Biochemist: The target is a DUF2190 family protein from Alphaproteobacteria, possibly just one domain of it. Its sequence: MKNFIQEGRYLTVPAPYNVEAGDGLQVGQIFGVAAEAALSGDDVDIDTNGAYELDKAPSQAWGLGALVYWDDTNKYCTTTASGNLLIGAATAVVAGGAGDTLGSVRLNGSARANEAV

The starting minibinder: SIERFERVVRFVRDIVRRPRERLRELRQQDPGDPNTQRAIRFLRRKVRNSRRFVRKQIRKLEQYTGDPEQARILIRELERLDRQLDRIF

Modelled complex:
Amino acid sequence: MKNFIQEGRYLTVPAPYNVEAGDGLQVGQIFGVAAEAALSGDDVDIDTNGAYELDKAPSQAWGLGALVYWDDTNKYCTTTASGNLLIGAATAVVAGGAGDTLGSVRLNGSARANEAV
Amino acid sequence: SIERFERVVRFVRDIVRRPRERLRELRQQDPGDPNTQRAIRFLRRKVRNSRRFVRKQIRKLEQYTGDPEQARILIRELERLDRQLDRIF
């Protein structure tokens, strides 16, 4: 392939804040999961695809296959679309209790801030 | 720079403190609840990743030549924090 540079799944980005391995992070319209811990401003490799357990909005039930967005203000995944970046879909049902703060997400690997339906 | 490693140590203090506090909260829940069990496994994985990060920073400090006396001080602190991570569970 004449124009291949690298696989687009893994990217190196400047960490927008201190991150731990496994944290979700957003830079512009790119979302991924940090491969290792990094200080704010350091380069960190992120996985923009794959399936991950991530922090989830409390008191919000997820159905299997529900669209999942990243809330960059609260630093968690949500099914609320407005103001949030589409990052993938739920891979499991999650209850809507206040203590249900983890969800499983398959990352879509694409930037979709304003997708037309 | 040595200032960057000082930032690393401050960050590591946070990543020791947070899982400790979270584990205390989780242990007040029903130990048979599958969601609680999942949250504890998730936390254990995060602590293992934190320990790898700390040990990596120690190795970097061992090779750092810019301020060897301060580097030794920071290594001792990171070793102490790594022992604290080891004892969380």

What is the site like?

Structural biologist: It spans strands and loops, with acidic side chains among small nonpolar patches, and faces two binder helices. All structures and binding effects here are predicted rather than measured.

Biochemist: What is your predicted verdict on binder changes A39→Q and F42→H: help, hindrance or neither?

Structural biologist: A help. In helix 2, A39 only grazes target L102. The longer, polar glutamine rests against it and hydrogen-bonds to target T101 and the G99 backbone. H42 keeps phenylalanine's packing against target E53 and L102. The new bonds may explain the gain, though neither change is isolated. This becomes the parent sequence.

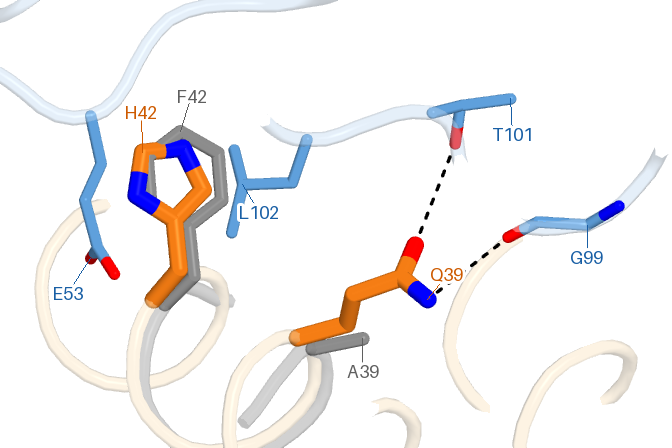
A39→Q and F42→H beside target E53, G99, T101 and L102, with old side chains gray, new ones orange and target residues blue. Here and below, any dashes link polar atoms that lie close in one sampled model; the description keeps to bonds found in a majority of the models.

Biochemist: R18→Q with F53→L would impair predicted recognition. True?

Structural biologist: True, severely, with no reliable pose emerging. Glutamine lacks the charge for R18's salt bridge from helix 1 to target E20, and leucine lacks the ring that F53, in helix 2, lays against target A37. Either could matter.

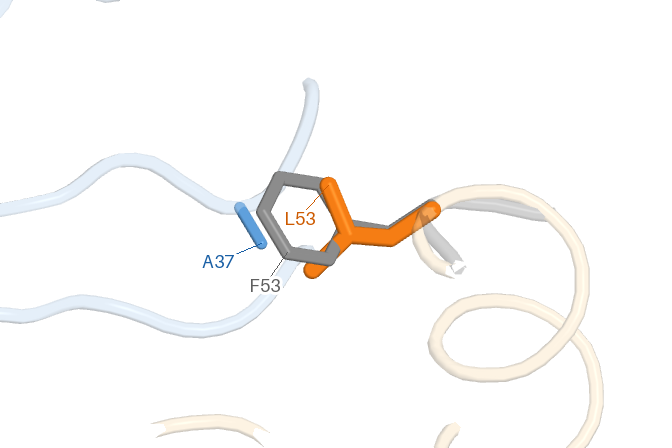
F53→L overlaid on the parent's pose, near target A37.

Biochemist: Suppose someone swaps in R45→V and K46→H. An upgrade?

Structural biologist: No, a steep predicted downgrade. These helix 2 residues form salt bridges, R45 with target E53 and K46 with target D23. The variant's placement is uncertain, plausibly because shorter, largely uncharged side chains serve those acids poorly.

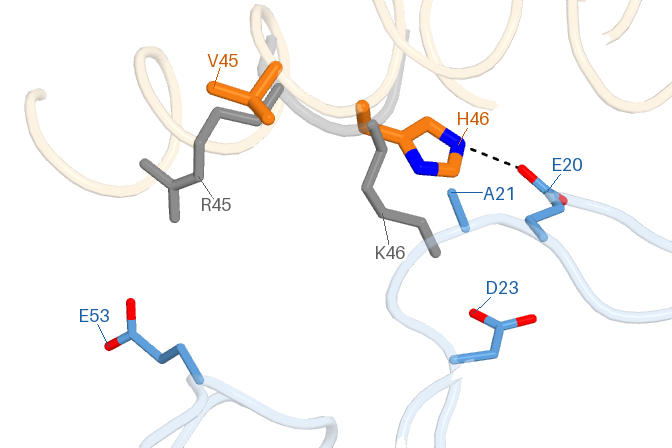
R45→V and K46→H near target E20, A21, D23 and E53.

Biochemist: Should I expect R4→M and R7→E to leave binding intact, or change it?

Structural biologist: Expect a change, much for the worse. In helix 1, R4's salt bridge to target D42 disappears, and methionine finds no lasting contact. R7 lies against target L39, which glutamate hardly reaches. Making this end more negative probably suits the acidic surface badly.

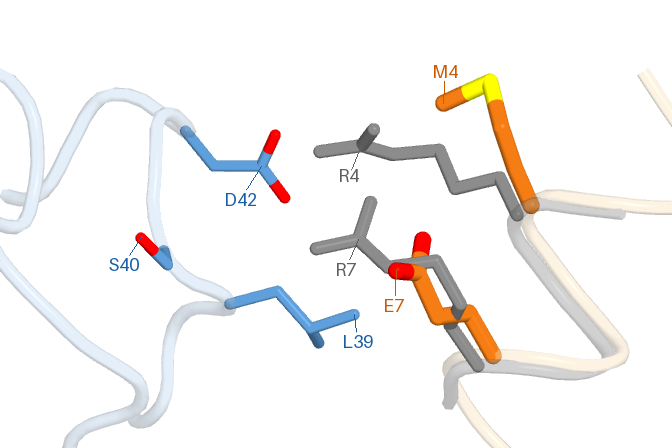
R4→M and R7→E near target L39, S40 and D42.

Biochemist: Claim: I15→R, R18→W and R22→E together beat the parent sequence. Agree?

Structural biologist: Disagree; predicted binding is far worse, with no dependable pose. In the parent's helix 1, I15 and R18 meet target E20 through packing and a salt bridge, while R22 hydrogen-bonds to target T101. Changing bulk and charge together obscures the cause.

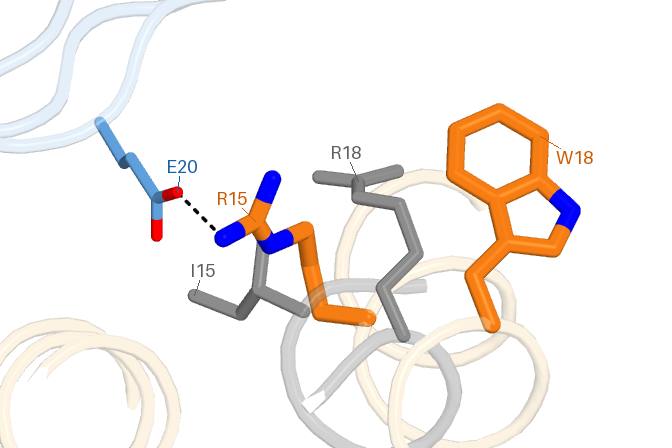
I15→R and R18→W near target E20.

Biochemist: Tell me plainly whether R38→K with F53→L helps or harms.

Structural biologist: It harms predicted binding greatly, leaving the pose unresolved. R38, in helix 2, only brushes target E53 and L102, and lysine keeps its charge. Suspicion falls on losing F53's ring against target A37, a change shared with the second step.

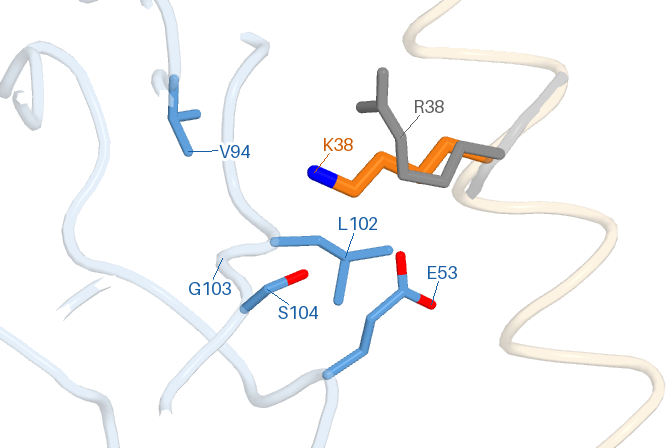
R38→K near target E53, V94 and L102.

Biochemist: Your verdict on I15→L, N35→D and N49→L?

Structural biologist: A predicted hindrance. The leucines preserve packing against target E20 and A21, respectively. But N35, in helix 2, hydrogen-bonds to target D100, and aspartate puts like charges together there. Repulsion might explain why binder R22 and Q39 lose target T101, and Q39 loses target L102. Binder K46 gains a salt bridge to target E20, apparently insufficient compensation.

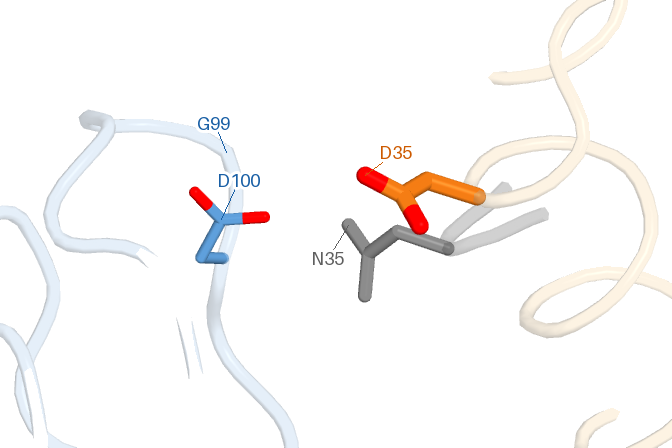
N35→D near target G99 and D100.

Biochemist: F11→L with R18→H would impair recognition. True?

Structural biologist: Not true; predicted recognition stays about steady. In helix 1, F11 covers target N18, A37 and L39, whereas leucine covers A38 and L39. H18 replaces the salt bridge to target E20 with a hydrogen bond and packing. Binder R38 gains a salt bridge to target E53, while Q39 loses target G99. These trades may cancel, and the parent sequence stays.

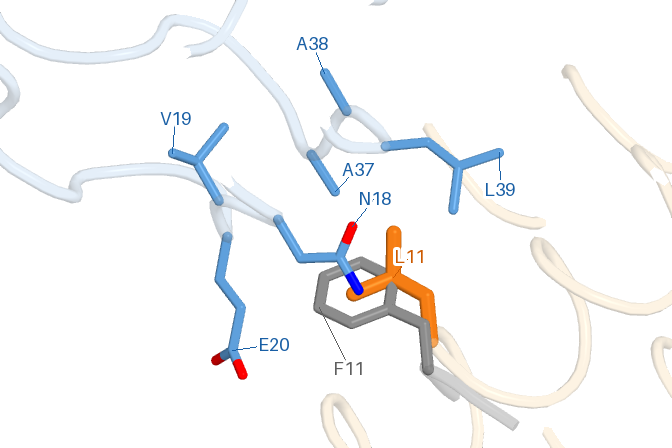
F11→L near target N18, A37, A38 and L39.

Biochemist: Would swapping in R7→W and K56→L be an upgrade?

Structural biologist: No, a major predicted downgrade, without a trustworthy pose. Leucine cannot reproduce K56's salt bridge from helix 2 to target E36, and bulky tryptophan may fit poorly where R7 meets target L39. Both also remove positive charge.

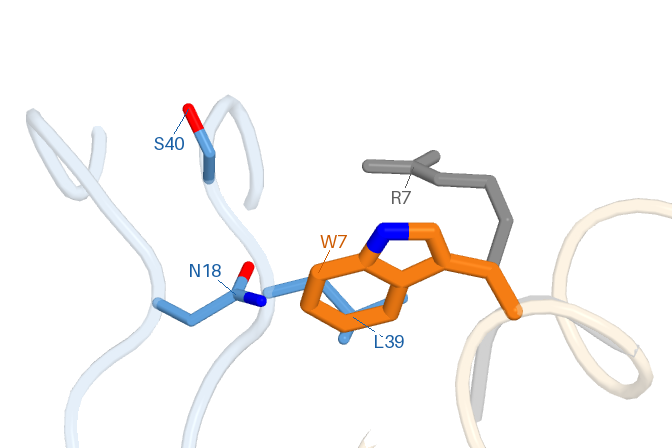
R7→W overlaid on the parent's pose, near target N18, L39 and S40.

Biochemist: Do F11→L and H42→R leave binding intact?

Structural biologist: They change it, much for the worse in the prediction. L11 retains only target L39. R42 keeps target L102 but trades packing on target E53 for a salt bridge with target D55, while binder R22 and Q39 lose target T101. Since L11 is tolerated alongside H18, arginine is the likelier cause, despite its complementary charge.

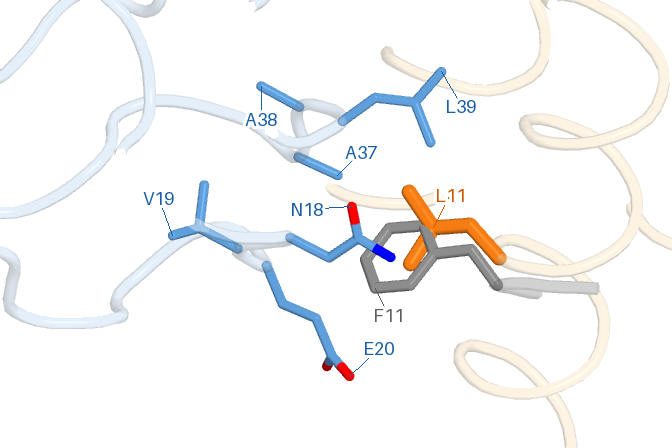
F11→L near target N18, A37, A38 and L39.

Biochemist: Claim: N35→D, F53→E and K56→Y make a better binder. Agree?

Structural biologist: Disagree; it is predicted to bind far worse, and its placement is doubtful. The changes put an acid where the parent meets target D100, replace the ring on target A37 with another acid, and remove the charge pairing with target E36. Each could hurt.

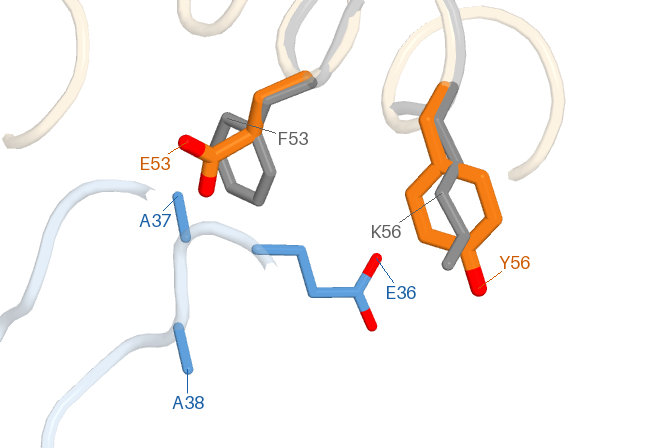
F53→E and K56→Y overlaid on the parent's pose, near target E36, A37 and A38.

Biochemist: Do Q39→L, H42→Y and F53→V help or harm?

Structural biologist: They harm predicted binding badly; no convincing pose appears. Leucine cannot make Q39's hydrogen bonds to target G99 and T101, and valine offers target A37 less surface. Tyrosine keeps a ring for target E53 and L102, but its effect cannot be separated.

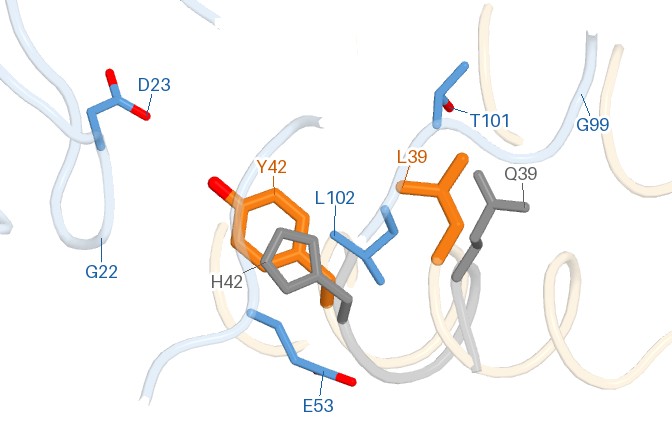
Q39→L and H42→Y overlaid on the parent's pose, near target E53, G99, T101 and L102.

Biochemist: And your verdict on N35→S with V54→T?

Structural biologist: A predicted help. Serine, small and neutral, preserves the hydrogen bond to target D100. Position 54, also in helix 2, has no persistent target contact either way. The contacts don't explain the gain, but both changes enter the parent sequence.

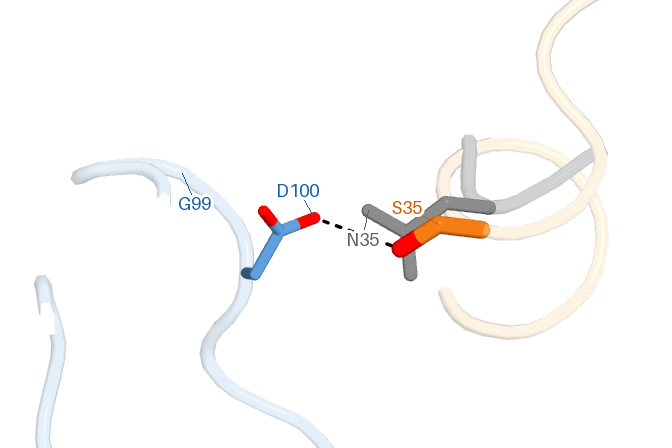
N35→S near target G99 and D100.

Biochemist: Q29→R, I40→V and N49→A would impair recognition. True?

Structural biologist: Not true; predicted recognition improves. From the binder's loop, Q29 scarcely reaches target G99, whereas the longer arginine lies against it and hydrogen-bonds to its backbone. In helix 2, position 40 still lacks steady target contact, A49 largely gives up target A21, and K46 gains packing on target E20. Arginine's reach is a plausible, unisolated cause. All three changes carry forward.

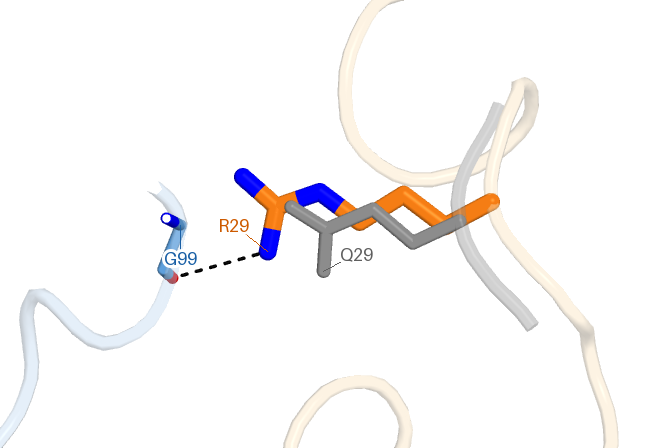
Q29→R near target G99.

Biochemist: Suppose R7→I, Q39→E and S50→Y go in. An upgrade?

Structural biologist: No, a large predicted downgrade, with no credible pose. Isoleucine cannot make R7's hydrogen bond to the target S40 backbone. Glutamate loses Q39's hydrogen-bond donor and brings negative charge near target D100. Tyrosine might crowd the spot where S50, in helix 2, skims target E20.

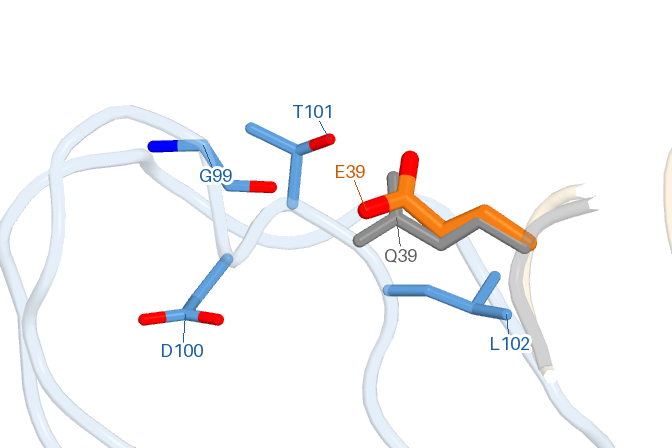
Q39→E overlaid on the parent's pose, near target G99, D100, T101 and L102.

Biochemist: Should I expect R38→K and H42→Y to leave binding intact?

Structural biologist: Yes, predicted binding is roughly unchanged. K38 settles against target E53 and L102, which arginine only brushes, and tyrosine preserves histidine's packing there. Binder K46 adds a hydrogen bond to the target A21 backbone. This tolerance suggests their companion changes drive the earlier losses. The parent sequence stays.

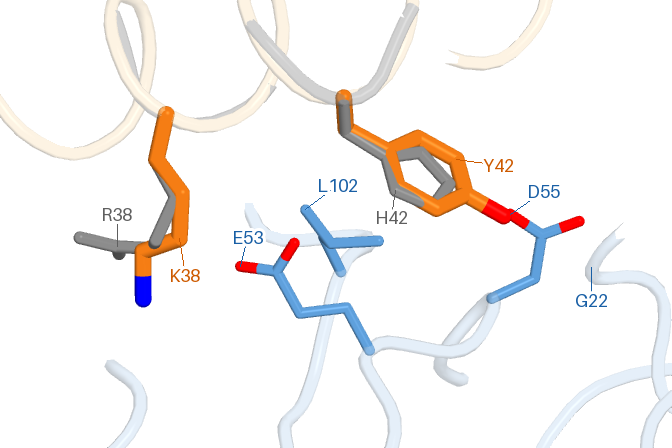
R38→K and H42→Y near target G22, E53, D55 and L102.

Biochemist: Which design is best overall?

Structural biologist: The one carrying Q29→R, N35→S, A39→Q, I40→V, F42→H, N49→A and V54→T. It has a confidently modelled interface and far better predicted binding than the start: SIERFERVVRFVRDIVRRPRERLRELRQRDPGDPSTQRQVRHLRRKVRASRRFTRKQIRKLEQYTGDPEQARILIRELERLDRQLDRIF

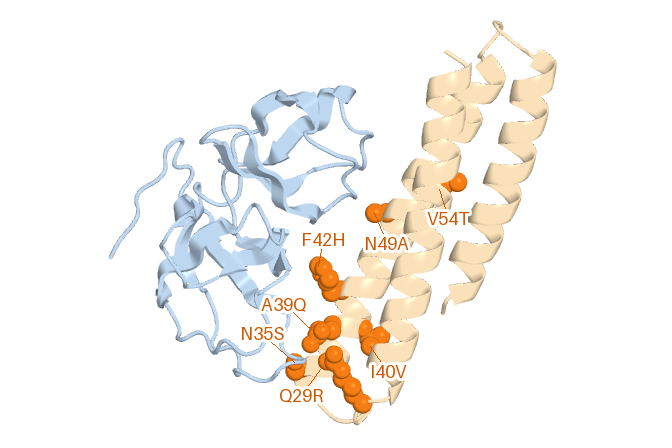
The final complex, with the target pale blue, the binder pale orange and side chains differing from the start as orange spheres.

Biochemist: So what does this target want?

Structural biologist: The predictions favor positive charges facing its acids: binder R4 at target D42, R45 at E53, K46 at E20 and D23, and K56 at E36. Binder R18 also meets target E20, though histidine appears tolerable.

For packing, they favor binder R7, V8 and F11 around target L39, F53 on target A37, and a ring at binder position 42 against target E53 and L102. Along the target's G99–T101 loop, they favor hydrogen-bond donors: binder R22, R29, S35 and Q39.

They disfavor acids at binder positions 7, 35 and 39, arginine at 42, shrinking F53, and stripping away the positive charges. Because every step combines changes, these individual preferences remain inferences.